Fitting an antibody to a charged helical patch on a MerR-type protein

The site on this HTH merR-type domain-containing protein, from a Lachnospiraceae bacterium, poses a problem of mixed chemistry. Positive and negative side chains lie close together, with tyrosines and small hydroxyl groups between them. A binder has to cover the rings while offering the polar groups partners to replace the water it pushes aside.

Target sequence: MESEYVSIGELVRITNCRYSTLKYYTEEGLLDFEQEEENLTRRFPRERAVGQVNEIQKLKKEGHNIAEIKDILR

Starting antibody Fv: VH: EVKLVESGGDLVKPGGSLKLSCAASGFTFSDSVMSWVRQTPDKRLEWVATINSDGSSTYYPDSVKGRFTISRDNAKNTLYLQMSSLKSEDTAMYYCARLESEDFPSIDYWGQGTTVTVSS VL: DIELTQSPSSLTVTAGEKVTMSCKSSQSLVDDDTGLSKLTWYQQKPGQPPKLLIYWASRRQSGVPDRFTGSGSGRDFTLTISSVQAEDLAVYYCQNALTTPITFGAGTKLELK

Folding the sequences together gives this model.
């Protein structure tokens, strides 16, 4: 049974996307997460986060930069 | 609160061996990428070793490769550095360091350090 | 190996002054995937371990005061302190966070009059 939430490290494995790229998406507001305290590990809802990464990567392959992707996914 | 506490620093003779430990708490140690970084007496910082979260990959600069071994025990939340064939240039403060990740090796937390002195 | 050259090696200023220090990389630190420059700045106060200050050249770590500003990209980076405080007495190091081997600049020592 898969966990409802994943860490960024688990998300790296699921999506095959580098940690630094996922951190960037998170800081740009493109990935939803939950965090109890600033110093604690961010928790990402598994299905939602995987879907968000896949959509971002699809738009990147279509030639969009991050600013355009933010506008598209608003 | 994240805590990294190094121990095992000592005075040793050239050619000697020493094992450093770092006790970790306040975070999920088994998910972390860890390093040792040393600060020599002239205050320069040198990366010494990196180990990924499950211990399957280790990395070293040429200056210590073959002499130093980084390891971890995730059940004990402890990082280790086994040093052998020590040289005077290994004299330094050794810091336990938590990296953001393997592909983003910024150090988001440093321990207090433990001093290794290699002298005749 | 990526070499980082910091300048000046030391500087002495009066509290309240603006200071600027440089870190120059022998190779570009731009991450092709994100376009960000993977340069990290650390502050090391006397008798303490280093502390992370700035990542990706310009993003402040949580808890770092607004007076600290990182700027630059590619190979040329600057750390600016807009109004130096007494507690900013430290050595400041830059670090290559793009690739292995992990390398550091030699540091810039900030002293207060």
């Amino acid at each position: 049974m898969e966990s409802e939430y994943v860490s960024i490290g688990e998300l790296v494995r699921i999506t095959n996307c580098r940690y630094s790229t996922l951190k960037y998406y998170t800081e740009e507001g493109l990935l939803d997460f939950e965090q109890e305290e600033e110093n604690l590990t961010r928790r990402f809802p598994r299905e939602r986060a995987v879907g968000q990464v896949n959509e971002i990567q699809k738009l990147k392959k279509e030639g969009h930069n991050i600013a355009e992707i933010k506008d598209i996914l608003r | 609160e994240v805590k990294l506490v190094e121990s095992g620093g000592d005075l040793v003779k050239p050619g000697g061996s020493l094992k450093l430990s770092c006790a970790a708490s306040g975070f999920t140690f088994s998910d972390s990428v860890m390093s040792w970084v040393r600060q020599t007496p002239d205050k320069r910082l040198e990366w010494v070793a990196t180990i990924n979260s499950d211990g399957s990959s280790t990395y070293y600069p040429d200056s210590v490769k073959g002499r130093f071994t980084i390891s971890r025990d995730n059940a004990k939340n402890t990082l280790y550095l086994q040093m052998s064939s020590l040289k005077s240039e290994d004299t330094a403060m050794y810091y336990c360091a938590r990296l953001e990740s393997e592909d983003f090796p910024s150090i988001d937390y440093w321990g207090q350090g433990t001093t290794v002195t290699v002298s005749s | 190996d990526i070499e980082l050259t910091q300048s000046p090696s030391s500087l002495t200023v009066t509290a309240g002054e603006k200071v600027t220090m440089s870190c120059k990389s022998s190779q570009s630190l731009v991450d092709d995937d994100t376009g960000l420059s993977k340069l990290t700045w650390y502050q090391q106060k006397p008798g303490q371990p280093p502390k992370l200050l700035i990542y990706w050249a310009s993003r402040r770590q949580s808890g770092v005061p607004d007076r600290f500003t990182g700027s630059g990209s590619g190979r040329d980076f600057t750390l600016t302190i807009s109004s130096v405080q007494a507690e900013d007495l430290a050595v400041y190091y830059c670090q290559n966070a793009l690739t292995t081997p992990i390398t550091f600049g030699a540091g810039t020592k900030l002293e207060l009059k």

All structures and outcomes here are computed, and none has been checked by experiment. H: and L: mark the antibody's heavy and light chains, each numbered sequentially, and residues without a prefix belong to the target. The starting design is the first running best.

1. H:S101Y/H:F104L changes two residues in CDR-H3, where the serine rests against Y19 and the phenylalanine against S20. Predicted affinity holds about level, and the running best stays. H:Y101 still touches Y19 and H:L104 meets Y19 and K23, while H:D103 loses its salt bridge to R18. The gains and losses may cancel.

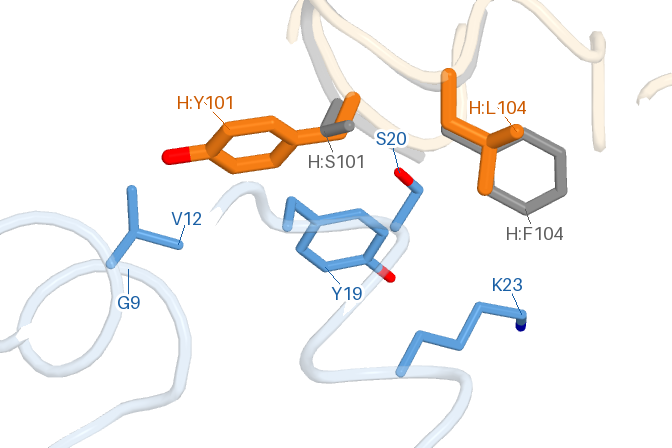
H:S101Y and H:F104L near Y19, S20 and K23, with old side chains in gray, new ones in orange and target residues in blue. Only one of the repeated predictions is pictured each time, with dashes for its possible hydrogen bonds; a bond that most other predictions lack is treated as absent in the text.

2. H:F104D/L:Y55W replaces the ring beside S20 and a framework tyrosine that lies against K23 and E27, hydrogen bonding to the latter. Predicted affinity falls sharply, and the variant is dropped. The model finds no convincing placement, so there are no new contacts to read. Losing the tyrosine hydroxyl or putting a charge in place of a ring could each be costly.

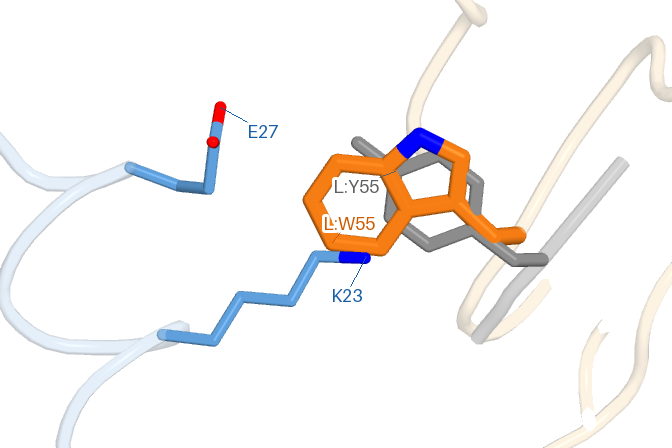
L:Y55W beside K23 and E27.

3. H:D103L/L:Y55L puts leucine at two polar contacts. The aspartate pairs with R18 and hydrogen bonds to the side chain and backbone of S20, while the tyrosine holds K23 and E27. By the model, this variant is far less likely to bind, and it is set aside. Its position on the target is again uncertain. Leucine can supply none of those polar bonds, which plausibly matters.

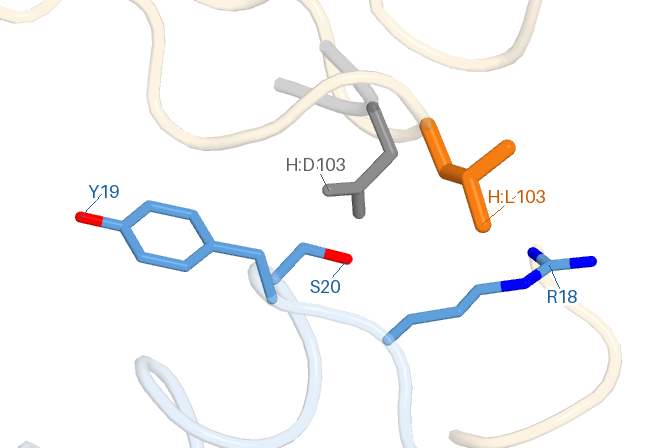
H:D103L with R18, Y19 and S20.

4. H:S101A/L:S62G trims the serine against Y19 and a CDR-L2 serine that only grazes E38. The prediction hardly moves, so the starting design remains the running best. Alanine keeps the Y19 contact and glycine has no stable partner. Elsewhere, H:D103 loses its R18 salt bridge and L:D33 stops leaning on T21. With both alanine and tyrosine tolerated, H:101 seems undemanding.

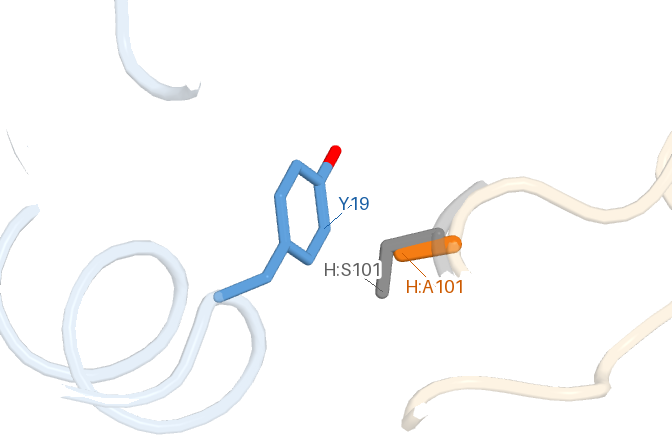
H:S101A next to Y19.

5. H:E100D/L:R59Y alters two charged residues. The glutamate touches Y19 and K23, hydrogen bonding to the first and pairing with the second, and the arginine forms salt bridges with E27 and E28. Predicted affinity is essentially unchanged, and neither substitution is kept. H:D100 retains the K23 salt bridge and touches Y19 without the hydrogen bond. L:Y59 lies against E27 and hydrogen bonds to E28, while L:D33 loses its hold on K60. The replacements appear to do enough of the old work.

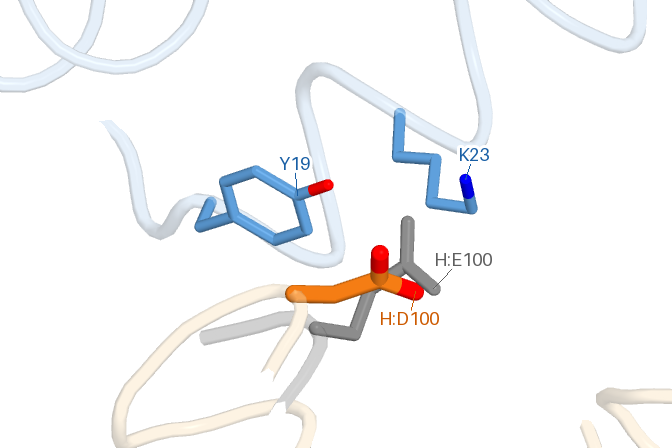
H:E100D with Y19 and K23.

6. L:L36W/L:W56Q enlarges the CDR-L1 leucine on Y24 and removes the CDR-L2 indole that spans K23, Y24 and E27. The result is a steep fall in predicted affinity, and the variant is discarded. No reliable complex emerges. Crowding at L:36 or loss of the aromatic surface at L:56 could be responsible.

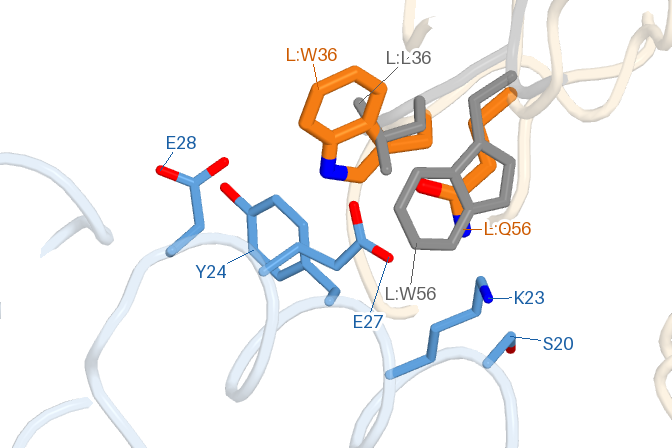
L:L36W and L:W56Q around K23, Y24 and E27.

7. H:E102T/L:P101T changes one residue in CDR-H3 and one in CDR-L3, neither in steady contact with the target. Predicted affinity rises, and this becomes the running best. The threonines make no steady contact either. L:D32 gains a salt bridge to R18, while H:D103 loses its bonds to R18 and the S20 backbone, and H:E100 no longer presses against K23. The contacts do not readily explain the gain, though a change in loop shape might.

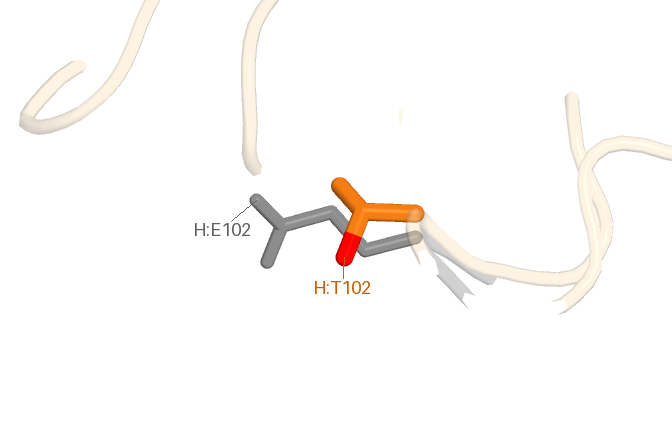
H:E102T, with no target residue close enough to be drawn.

8. L:D31E/L:D32W replaces two CDR-L1 aspartates that both form salt bridges with R18. The model rates the variant less likely to bind, so variant 7 stays the running best. L:E31 hydrogen bonds to S20 instead, L:W32 finds no lasting partner, and L:T34 slips off T21. Losing both salt bridges is the likely cost, and keeping a negative charge at L:31 is not enough here to preserve its pairing.

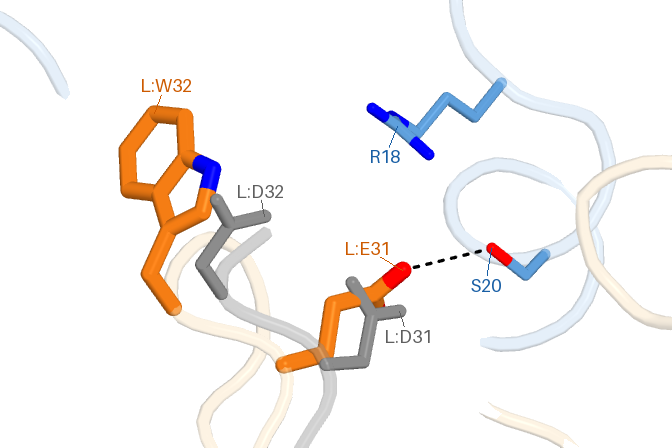
L:D31E and L:D32W near R18 and S20.

9. H:S101R/L:Y55W swaps the serine on Y19 and the tyrosine on K23 and E27 for larger residues. Predicted affinity drops heavily, and neither is adopted. The model cannot place the antibody with confidence. Arginine adds positive charge to a site that already has R18 and K23, but suspicion also falls on L:55, since all three variants that replace its tyrosine end this way.

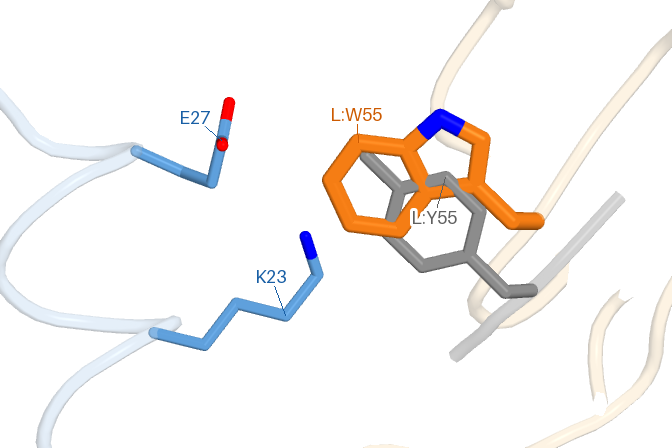
L:Y55W alongside K23 and E27.

10. L:T34N/L:W56F changes the threonine against T21 and Y24, and the tryptophan across K23, Y24 and E27. This variant is more likely to bind, by the model, and takes over as the running best. L:N34 keeps both contacts and adds hydrogen bonds to S20 and T21, while L:F56 sits on S20 and K23. L:D31 now lies against R18 and hydrogen bonds to S20, and H:E100 settles back onto K23. The amide and smaller ring may together let CDR-L1 fit more closely.

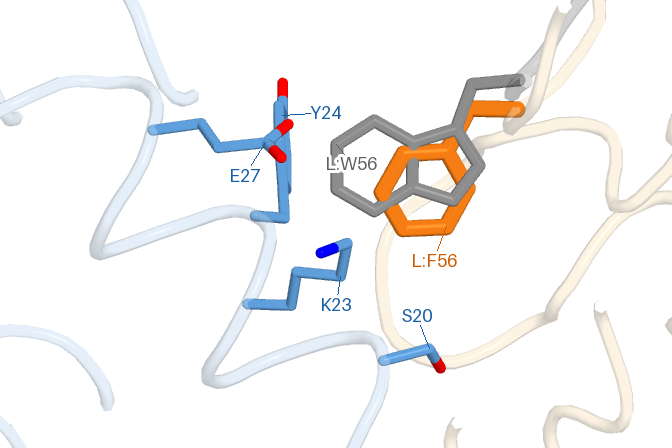
L:W56F with S20, K23, Y24 and E27.

11. L:K38F/L:F56W replaces a lysine that hydrogen bonds to S20 and the phenylalanine on S20 and K23. A large fall in predicted affinity follows, leaving variant 10 as the running best. L:F38 touches S20 but cannot hydrogen bond, and tryptophan returns to K23, Y24 and E27. H:D103 regains R18, but L:D32 loses it, and L:D31 loses its close fit to R18 and its bond to S20. The polar network around these two target residues seems to suffer.

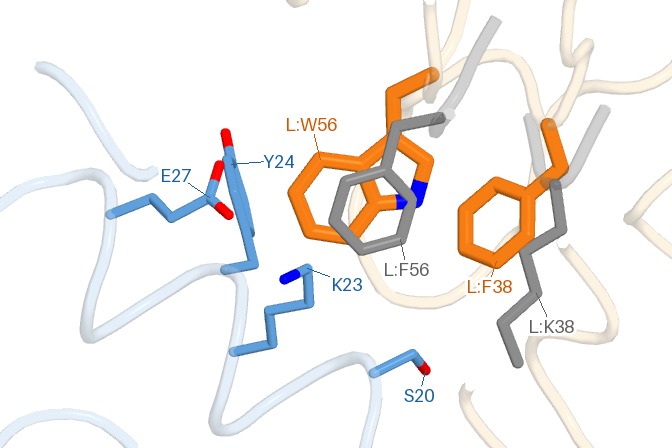
L:K38F and L:F56W among S20, K23, Y24 and E27.

12. H:F104D/L:F56W changes two phenylalanines, the first now covering Y19, S20 and K23, the second S20 and K23. Predicted affinity falls, and the running best is unchanged. H:D104 touches S20 and forms a salt bridge with K23 but leaves Y19. L:W56 resumes its earlier contacts, while L:Y55 no longer rests on K23. The new charge pair apparently fails to make up for the disturbed packing.

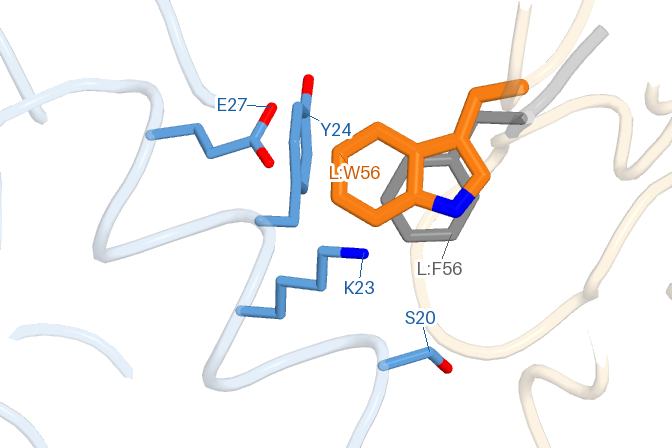
L:F56W beside S20, K23, Y24 and E27.

13. L:D31T/L:S62K replaces the aspartate that engages R18 and S20, and the serine that now hydrogen bonds to E38. By the model, binding becomes less likely, and the variant is not kept. L:K62 forms a salt bridge with E38, but L:T31 only brushes R18, and L:D33 loses its R18 contact and its hydrogen bonds to T21 and K60. Despite some new bonds elsewhere, a loosened acidic loop probably outweighs the gain at E38.

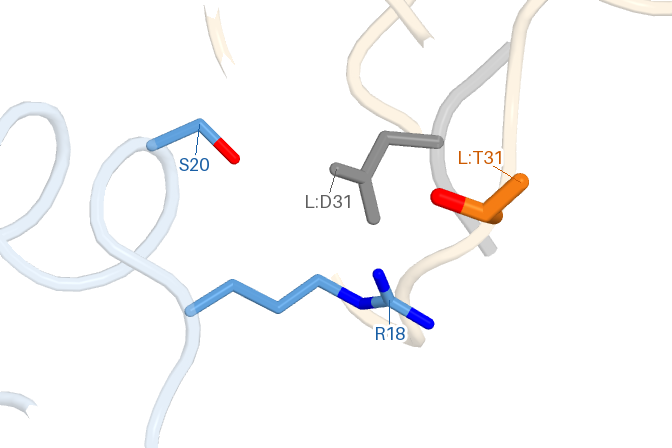
L:D31T near R18 and S20.

14. L:F56W/L:A97S changes the ring on S20 and K23, along with a CDR-L3 alanine that has no steady target contact. Predicted affinity falls a long way, so variant 10 stands. The serine also lacks a stable partner. Tryptophan again spans K23, Y24 and E27, while L:D31, L:N34 and L:R59 fit less closely against R18, T21 and E27, respectively. All three returns to tryptophan fare worse and loosen L:D31, which implicates the larger ring, although it is never tested alone.

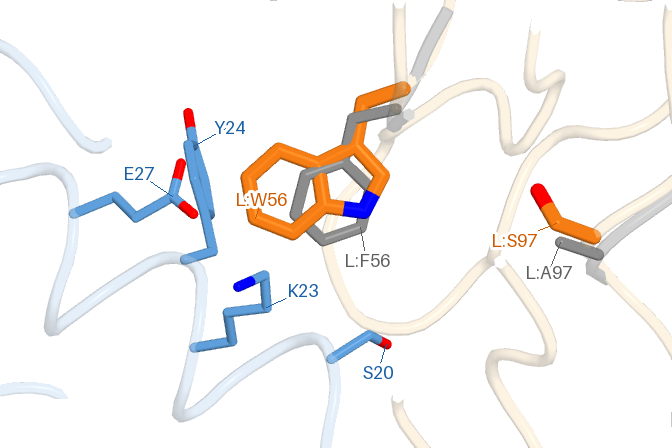
L:F56W and L:A97S, shown with S20, K23, Y24 and E27.

15. H:D103N/L:F56Y neutralizes an aspartate that now only skims R18 and Y19, and adds a hydroxyl to the ring on S20 and K23. The model finds this variant much less likely to bind, and it is dropped. H:N103 has no steady contact, and L:Y56 keeps K23 while hydrogen bonding to the S20 backbone. New heavy-chain contacts reach N39 and T41, but L:N34 leaves Y24 and L:R59 no longer lies against E27. The hydroxyl may shift the fit, or the lost charge may matter from a distance.

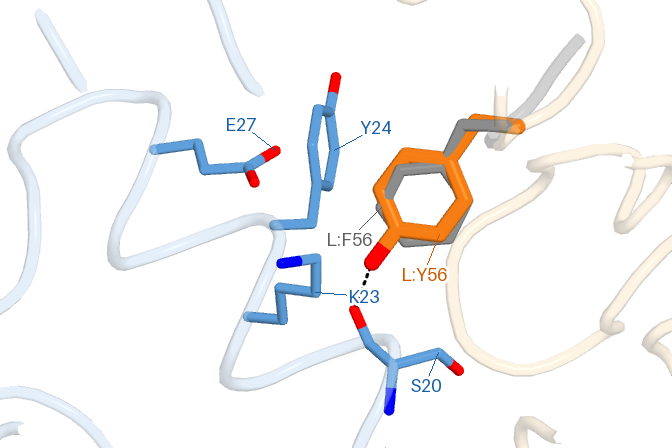
L:F56Y with S20, K23, Y24 and E27.

The best design overall is variant 10, carrying H:E102T/L:T34N/L:W56F/L:P101T. Its predicted affinity is far above that of the start, though the modelled interface is only moderately confident.

Final sequence: VH: EVKLVESGGDLVKPGGSLKLSCAASGFTFSDSVMSWVRQTPDKRLEWVATINSDGSSTYYPDSVKGRFTISRDNAKNTLYLQMSSLKSEDTAMYYCARLESTDFPSIDYWGQGTTVTVSS VL: DIELTQSPSSLTVTAGEKVTMSCKSSQSLVDDDNGLSKLTWYQQKPGQPPKLLIYFASRRQSGVPDRFTGSGSGRDFTLTISSVQAEDLAVYYCQNALTTTITFGAGTKLELK

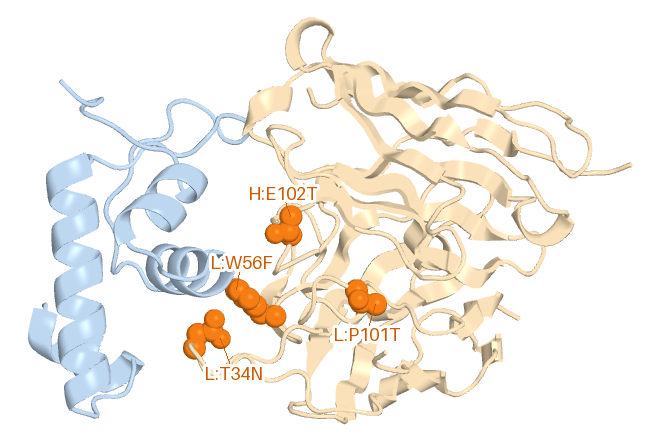
The final complex, with the target in pale blue, the binder in pale orange and side chains that differ from the start as orange spheres.

For this target, the predictions favor an acidic CDR-L1, with aspartates at L:31 and L:32 for R18 and at L:33 for T21 and K60. They favor hydrogen bonding to S20 and T21, supplied by L:N34 and, for S20, also by L:D31 and L:K38. Around K23 they favor an acid at H:100, tyrosine at L:55 reaching to E27, phenylalanine at L:56 and a hydrophobic residue at H:104. L:L36 covers Y24, and either arginine or tyrosine at L:59 can meet E27 and E28.

The changes to avoid, each seen only alongside another substitution, are replacing L:Y55, enlarging L:F56, putting bulky rings at L:36 or L:38, making H:104 acidic, and giving up the aspartates at L:31, L:32 or H:103. In these models, an added salt bridge does not pay when the fit along R18 to E27 loosens with it.